# A helical minibinder against a bacterial lipocalin-like protein

The target is a bacterial protein containing a lipocalin-like domain, modelled with this sequence: MNQASIQGSWTHSFEEDQGDVQVYRPTHSFAFPPARGRDTLEFGEGGELIKQVPGPDDRPRSLRGNWTALGMNRFRLEGTMDAPGQVIEVVEQTTSVLKIRKI

The starting design is an 80-residue minibinder: MHVLSRYFLEMLRAYLRRDDERFMMYAYKVQDYVQDNPNLREEEREVPRASFRLWRAYAARKQREEEERRSGGGGRRRHQ

Modelled complex:
């Protein structure tokens, strides 16, 4: 059940999304295709969550919140999603990819 | 649909000809189209997936070329 933690910085690779599964790649080691901007999720060690989104005025916006492990590859994300208390399921995780589904 | 496929085909042609400037131009055109059209049908998303794979091949090729420059490699063409 417990693989490597989802901790770290993950950037949305929206080109790889399929169905209701969103694909993220490591922010600092993956060579992303060019884009006008990308969402980034940072899962901190103390349960801190930082989401960066592209701003409409070329100003990136950071949203701060928290993440909590719920077991069974599920996590609750607070303060950074449109829905309060959004739960995600981790469909796949390796050192090079994080695939999630909103539930 | 025709526009997105045309951009990808030009991106692929530029990749094969090693034309970095045109490759990047059409990579941006594909990305701009996808970001401007968030409601693409699932079958239309095959082109962004293909462009992603092509980008990966391009990045890998550029990294191999950079490693050859740095290492001074034992390549036959170096300082012939």
């Amino acid at each position: 059940m417990n693989q490597a933690s989802i901790q770290g910085s993950w950037t949305h690779s929206f080109e790889e999304d399929q169905g209701d599964v969103q694909v993220y790649r490591p922010t600092h080691s993956f060579a992303f295709p060019p884009a006008r901007g990308r969402d980034t999720l940072e899962f901190g060690e103390g349960g801190e969550l930082i989401k960066q989104v592209p701003g409409p005025d070329d100003r990136p916006r950071s949203l701060r919140g928290n993440w909590t492990a719920l077991g069974m590859n599920r996590f609750r994300l607070e303060g950074t999603m449109d829905a309060p208390g959004q739960v995600i399921e981790v469909v796949e995780q390796t050192t090079s990819v994080l695939k999630i589904r909103k539930i | 649909m025709h526009v997105l496929s045309r951009y990808f085909l030009e991106m692929l042609r530029a990749y094969l000809r090693r034309d970095d400037e045109r490759f990047m131009m059409y990579a941006y055109k594909v990305q701009d189209y996808v970001q401007d059209n968030p409601n693409l049908r699932e079958e239309e998303r095959e082109v962004p997936r293909a462009s992603f794979r092509l980008w990966r091949a391009y990045a890998a090729r550029k990294q191999r070329e950079e490693e050859e420059r740095r290492s001074g490699g034992g390549g036959r063409r170096r300082h012939q």

The target site comprises a short helix, Phe14 to Glu16, with its flanking loop residues, the strand residue Arg25, and a loop running from Phe30 to Arg38. The binder meets it with helix 2 and helix 3. All structures and binding outcomes described here are computed predictions, not measurements.

Each round alters the running best, initially the starting design, and is compared with it. Changes are discarded unless stated otherwise.

## Around target Glu15 and Arg36

Round 1 introduces Pro48Leu in binder helix 3, where proline only grazes target Glu15. Calculations indicate that the change strongly favors complex formation, and the variant becomes the running best. Leu48 rests against Glu15, probably because its longer side chain reaches the glutamate's methylene groups. Binder Trp55 also gains packing against target Ala31, and binder Arg56 approaches target Arg25.

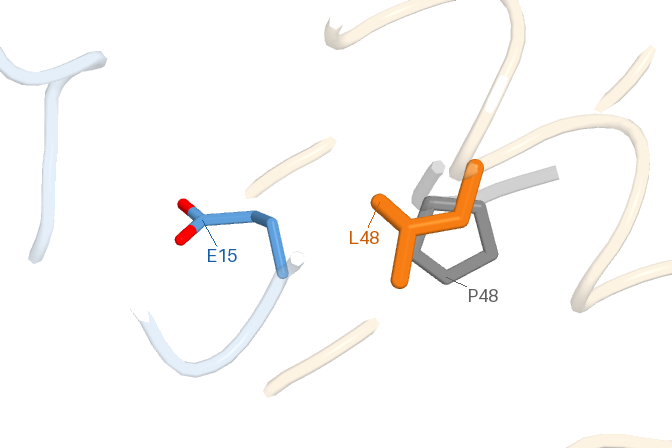
Pro48Leu beside target Glu15, with the old side chain in gray, the new one in orange and the target in blue. Each close-up shows one of several predicted models, with close polar atoms joined by dashes; the description keeps to bonds found in a majority of the models.

Round 2 makes Gln35Arg in helix 2, where glutamine lies against target Phe14 and Arg36 and hydrogen-bonds to the Arg36 backbone. In predicted binding, the variant underperforms the running best. The new arginine touches Arg36 but loses the other interactions, and binder Asp36 loses its salt bridge to Arg36. Repulsion between the arginines may compound these losses.

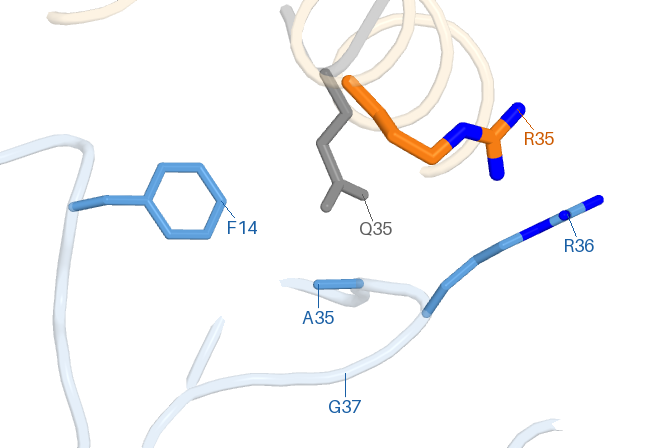
Gln35Arg with target Phe14, Ala35, Arg36 and Gly37.

Round 3 pairs Asp36Glu in helix 2 with Arg45Asn in helix 3. The aspartate forms a salt bridge with target Arg36, and the arginine hydrogen-bonds to the backbone of target Asp17. Modelled in complex, the variant is seemingly a weaker binder. Glu36 keeps the bridge, but Asn45 makes no stable contact, and packing on target Phe14 and Ala31 diminishes. Asparagine may be too short, although either change could be responsible.

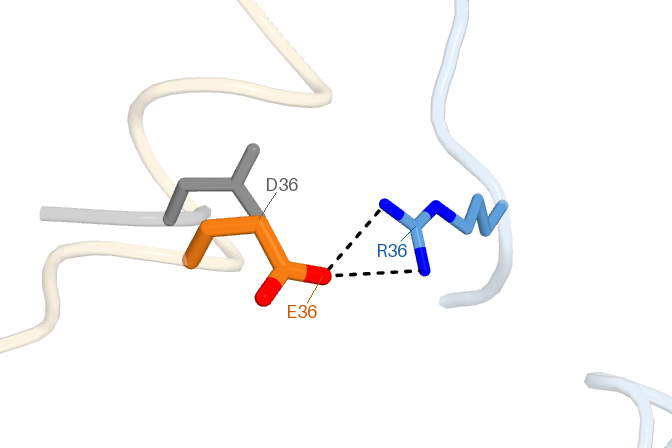
Asp36Glu beside target Arg36.

## Between the target's short helix and its Pro33–Pro34 loop

Round 4 tests Phe52Met in helix 3, whose ring sits among target Glu15, Glu16, Phe30 and Pro33. Calculations indicate that the change disfavors complex formation. Methionine retains all these partners except Glu16, suggesting that a flexible chain fills the space less completely than a flat ring.

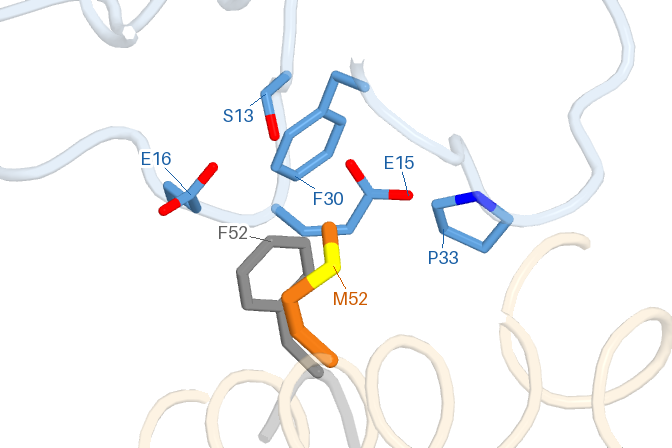
Phe52Met among target Glu15, Glu16, Phe30 and Pro33.

Round 5 combines Arg45Leu and Phe52His, replacing the hydrogen-bond donor to target Asp17 and that same ring. The variant's predicted binding falls far below that of the running best. Leu45 has no lasting contact, and His52 touches only target Glu15. Binder Gln35 releases target Arg36, and binder Leu48 leaves Glu15. The smaller, more polar ring may seat poorly, but its effect is not isolated.

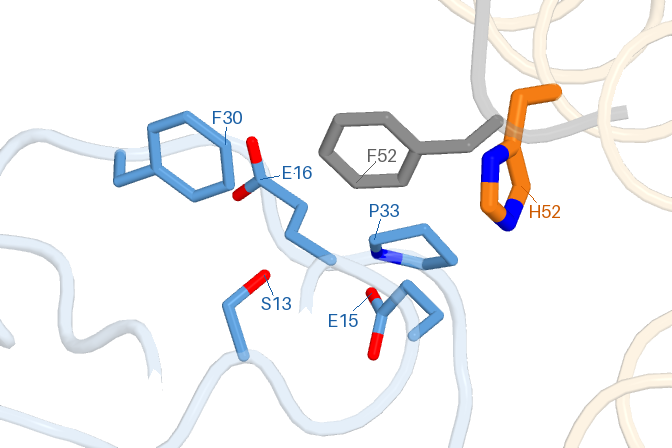
Phe52His among target Glu15, Glu16, Phe30 and Pro33.

In round 6, Gln35Leu replaces the amide that engages target Phe14 and Arg36. The modelled variant appears to bind more weakly. Leucine makes no persistent target contact, which suggests that the hydrogen bond to the Arg36 backbone helps hold glutamine in its packing position.

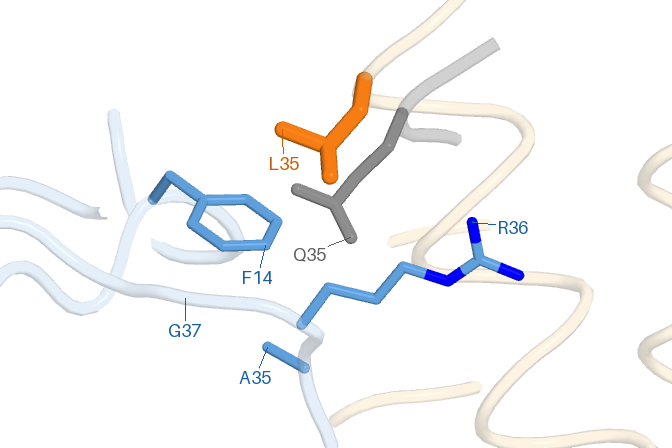
Gln35Leu with target Phe14, Ala35, Arg36 and Gly37.

Round 7 makes Trp55Met in helix 3. Tryptophan covers target Ala31, Phe32, Pro33 and Pro34 and hydrogen-bonds to the Ala31 backbone. The change is calculated to disfavor complex formation. Met55 touches only Pro33, and helix 2 trades packing on Pro34 for other loop contacts. Methionine probably cannot replace the indole's broad face and NH donor.

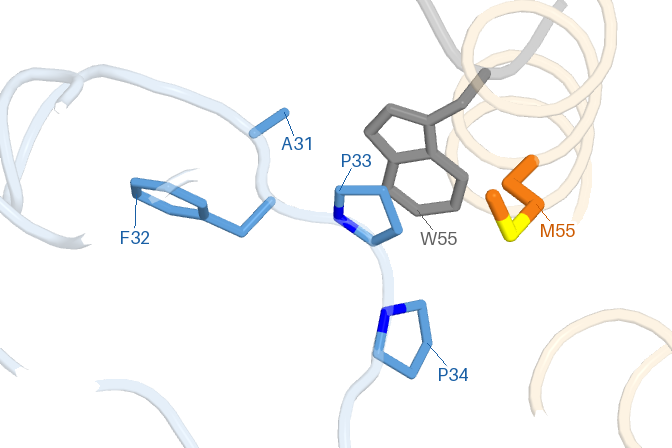
Trp55Met against target Ala31, Phe32, Pro33 and Pro34.

Round 8 joins Gln31Leu, at a helix 2 residue touching target Pro34 and Ala35, with Trp55Arg, at the indole covering the loop. In predicted binding, the variant greatly underperforms the running best. Leu31 contacts target Phe14 and Ala35. Arg55 keeps target Pro33, forms a salt bridge with Glu15 and hydrogen-bonds to the Pro34 backbone, but sits near the positive target Arg38. These polar gains apparently do not offset the lost loop packing, though both changes may contribute.

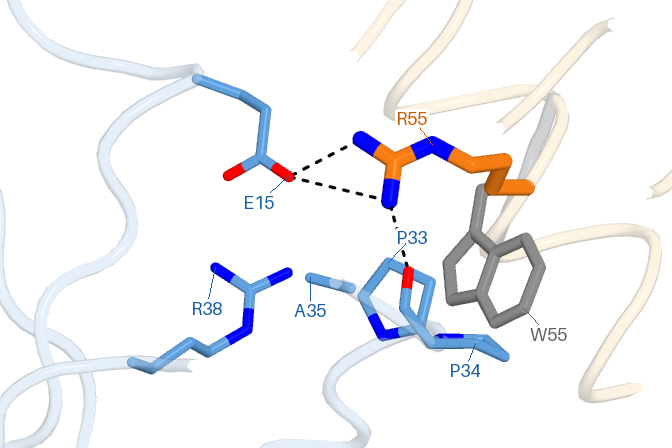
Trp55Arg with target Glu15, Pro33, Pro34 and Arg38, the earlier binder superposed on the new pose.

## Backbone hydrogen bonds and aromatic surfaces

Round 9 introduces Gln35Glu and Arg45Lys, at residues that hydrogen-bond to the target backbone at Arg36 and Asp17, respectively. Calculations indicate that the pair strongly disfavors complex formation. No reliable binding arrangement emerges, so contacts cannot explain the result. One possibility is that glutamate's inability to donate a hydrogen bond matters.

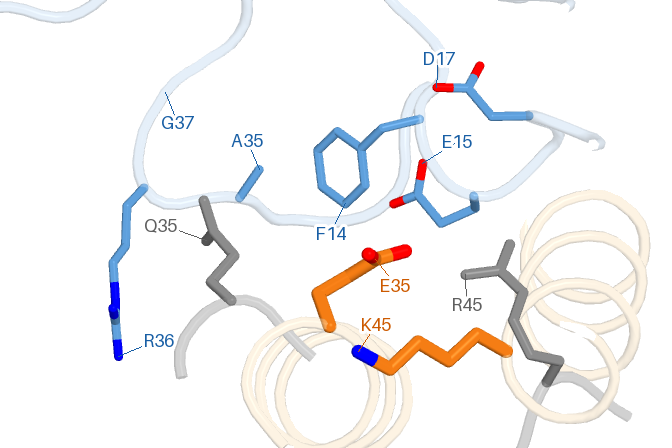
Gln35Glu and Arg45Lys superposed on the earlier pose, with target Phe14, Asp17 and Arg36.

Round 10 combines Tyr28Phe, where helix 2 meets target Pro34, with Phe52Tyr, at the ring spanning target Glu15, Glu16, Phe30 and Pro33. Predicted binding trails the running best by a wide margin. Phe28 still touches Pro34, while Tyr52 gains a hydrogen bond to Glu16 and loses Pro33. Binder Gln35 adds a hydrogen bond to the target Gly37 backbone. The added hydroxyl may displace the ring, but removing the hydroxyl of Tyr28 could also matter.

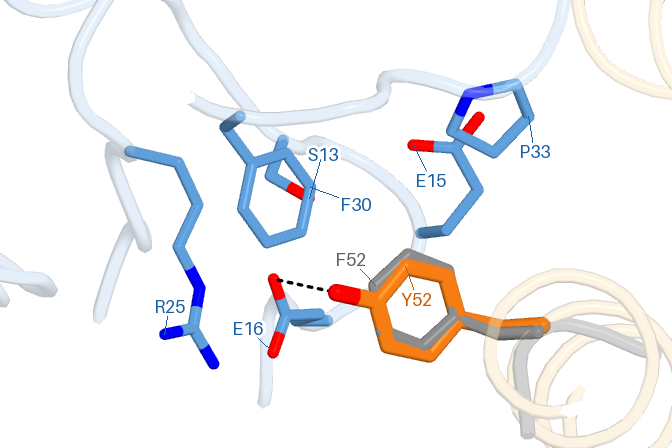
Phe52Tyr among target Glu15, Glu16, Arg25, Phe30 and Pro33.

Round 11 makes Gln35Asn and Arg56Phe. The glutamine engages target Phe14 and Arg36, while the arginine, in helix 3, lies on target Phe30 near Arg25. As modelled, the variant is seemingly a much weaker binder. Its placement is too uncertain to assign contacts. A shorter amide might miss the target backbone, but the two changes cannot be separated.

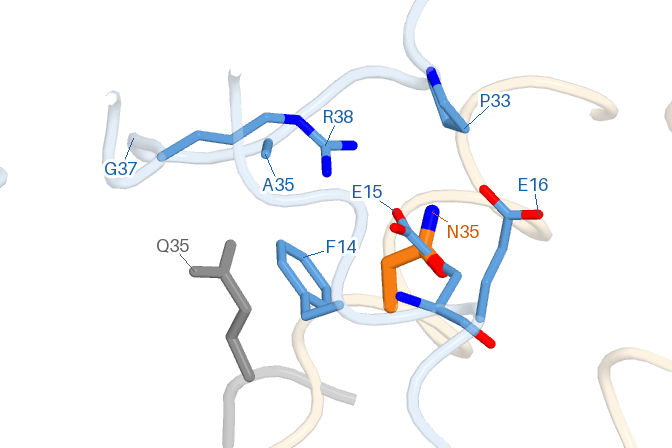
Gln35Asn superposed on the earlier pose, with target Phe14, Ala35, Gly37 and Arg38.

Round 12 tests Trp55Ile, at the residue spanning target Ala31 to Pro34. The change is calculated to disfavor complex formation strongly, and the binder finds no dependable position. A short, β-branched side chain presumably offers too little surface to the prolines, and it cannot hydrogen-bond to Ala31.

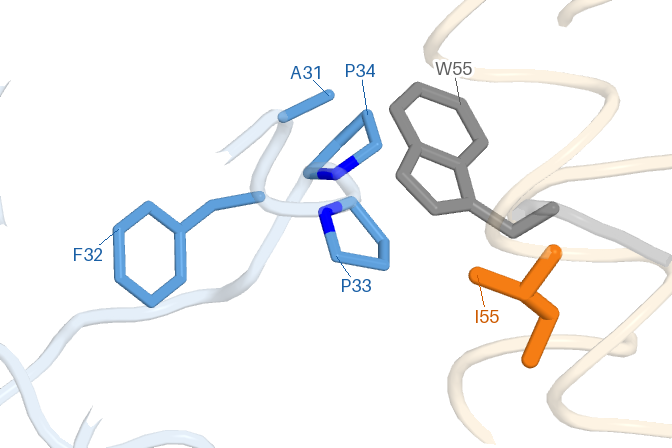
Trp55Ile with target Ala31, Phe32, Pro33 and Pro34.

## Binder position 31 and the charged flanks

In round 13, Gln31Tyr replaces the side chain lying against target Pro34 and Ala35. The variant's predicted binding greatly underperforms the running best. Tyrosine contacts target Glu15, Pro33 and Pro34, while binder Gln35 loses target Phe14. The bulky ring may disturb neighboring packing.

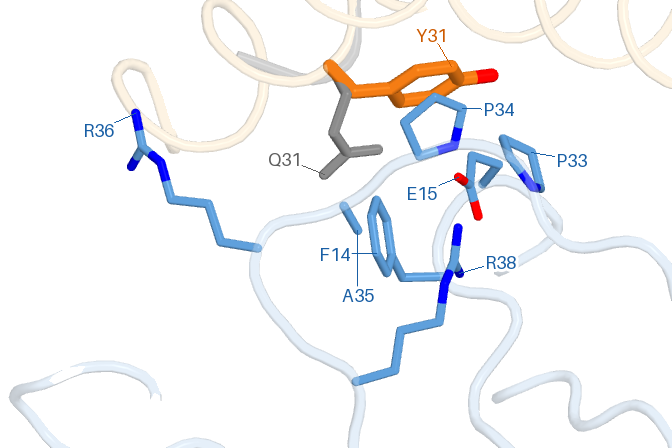
Gln31Tyr among target Phe14, Glu15, Pro33, Pro34 and Ala35.

Round 14 introduces Asp36Trp, at an acid paired with target Arg36. Modelled in complex, the variant appears to bind far more weakly. Tryptophan establishes no stable target contact, so the likely cost is a salt bridge removed with nothing in its place.

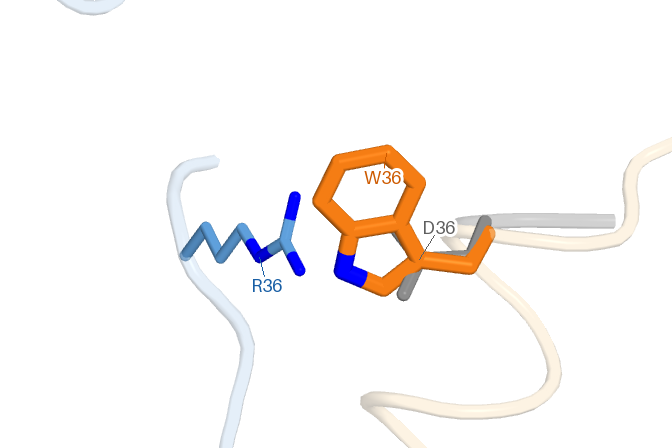
Asp36Trp beside target Arg36.

Round 15 couples Gln31Val with Trp55Ile, at residues that together cover target Ala31 to Ala35. Calculations indicate that the pair strongly disfavors complex formation, and they yield no trustworthy structure of the complex. Because Trp55Ile alone behaves similarly, little can be inferred about valine.

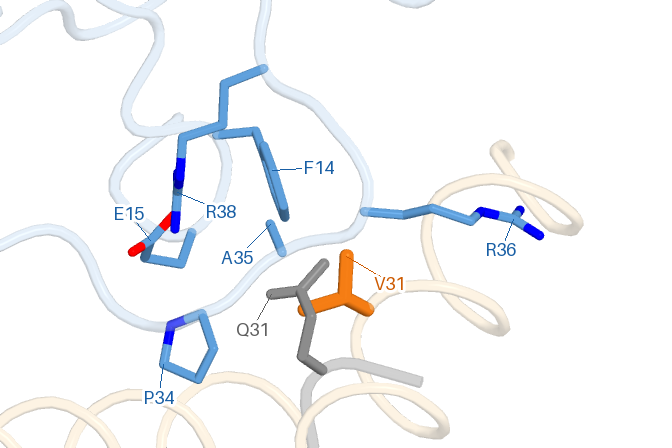
Gln31Val with target Phe14, Glu15, Pro34 and Ala35.

Round 16 tests Arg56His, at the residue resting on target Phe30 close to the like-charged target Arg25. Predicted binding falls well short of the running best, a large loss. Histidine keeps Phe30 and removes the close pairing of positive charges, so the contacts do not explain this result.

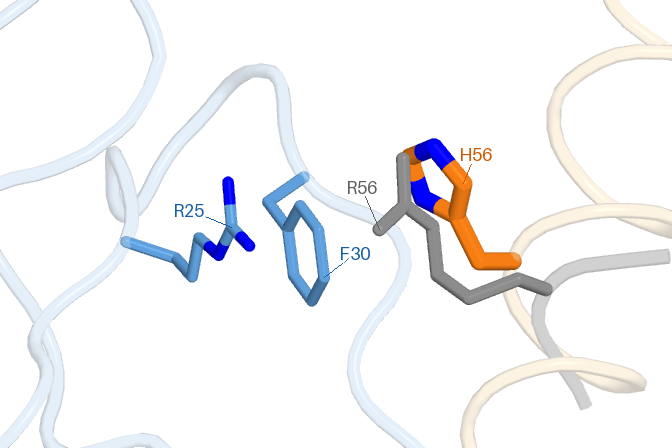
Arg56His beside target Arg25 and Phe30.

Round 17 combines Gln31Ile, at the contact with target Pro34 and Ala35, and Phe52Tyr, at the ring linking the target helix to Phe30 and Pro33. The modelled variant is seemingly a much weaker binder. Ile31 touches target Phe14, Glu15 and Ala35, and Tyr52 touches Glu15, Glu16 and Pro33. Neither Tyr52 nor binder Arg56 now reaches Phe30, and binder Ala27 leaves Pro34. Lost loop packing is a plausible cause, attributable to either change.

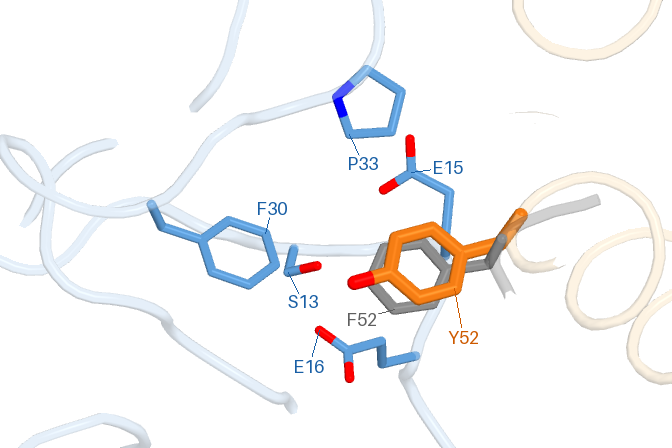
Phe52Tyr among target Glu15, Glu16, Phe30 and Pro33.

Round 18 pairs Gln31Asn, again at the contact with target Pro34 and Ala35, with Gln63Arg, at a helix 3 position without lasting target contact. Calculations indicate that the pair favors complex formation, and the variant becomes the running best. Asn31 lies against target Phe14 and Glu15 and hydrogen-bonds to Glu15 and the Pro34 backbone. Binder Tyr28 gains target Ala35, and binder Gln35 hydrogen-bonds to the target Gly37 backbone. The short amide plausibly helps by bridging helix and loop. Arg63 makes no stable contact, but its contribution cannot be excluded.

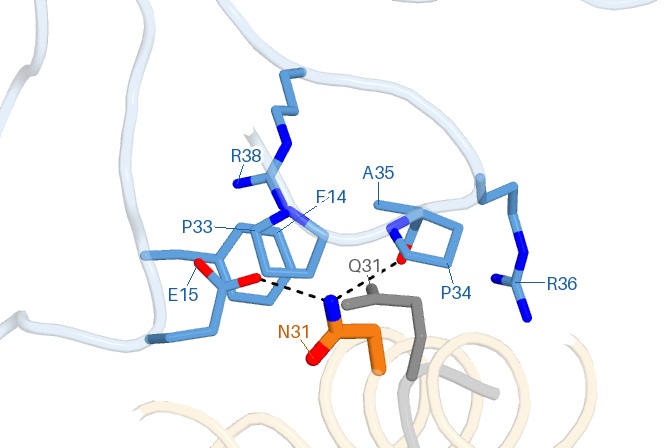
Gln31Asn among target Phe14, Glu15, Pro34 and Ala35.

## The interface as a whole

The best design overall carries Pro48Leu, Gln31Asn and Gln63Arg. Its interface is modelled with confidence, and its predicted binding is far better than that of the starting design.

Its sequence is: MHVLSRYFLEMLRAYLRRDDERFMMYAYKVNDYVQDNPNLREEEREVLRASFRLWRAYAARKRREEEERRSGGGGRRRHQ

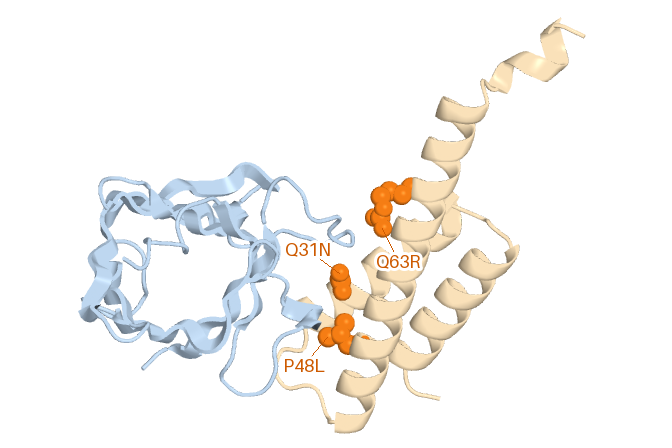
The final complex, with the target in pale blue, the binder in pale orange and the side chains that differ from the start as orange spheres.

On binder helix 3, the predictions favor broad, largely nonpolar surfaces: leucine at 48 against target Glu15, phenylalanine at 52 between the target's helix and loop, and tryptophan at 55 across target Ala31 to Pro34. Arginine at 56 is preferred to histidine despite the nearby target Arg25. Binder Arg45 is reasonably retained, although it is only ever changed alongside another residue.

On binder helix 2, they favor well-placed polar groups: glutamine at 35 for the backbone of target Arg36 and Gly37, aspartate at 36 for the charge of Arg36, and, in combination with binder Arg63, asparagine at 31. Binder Met24, Ala27 and Tyr28 on target Pro34, binder Val34 on target Phe14, and binder Asp32 paired with target Arg36 complete the interface, though none is tested alone.

The predictions argue against smaller replacements for binder Phe52 and Trp55, a bulky ring at 31, a charged or purely nonpolar side chain at 35, and loss of the acid at 36. A new hydrogen bond or salt bridge is no assurance of better predicted binding when it comes with lost packing on the target loop.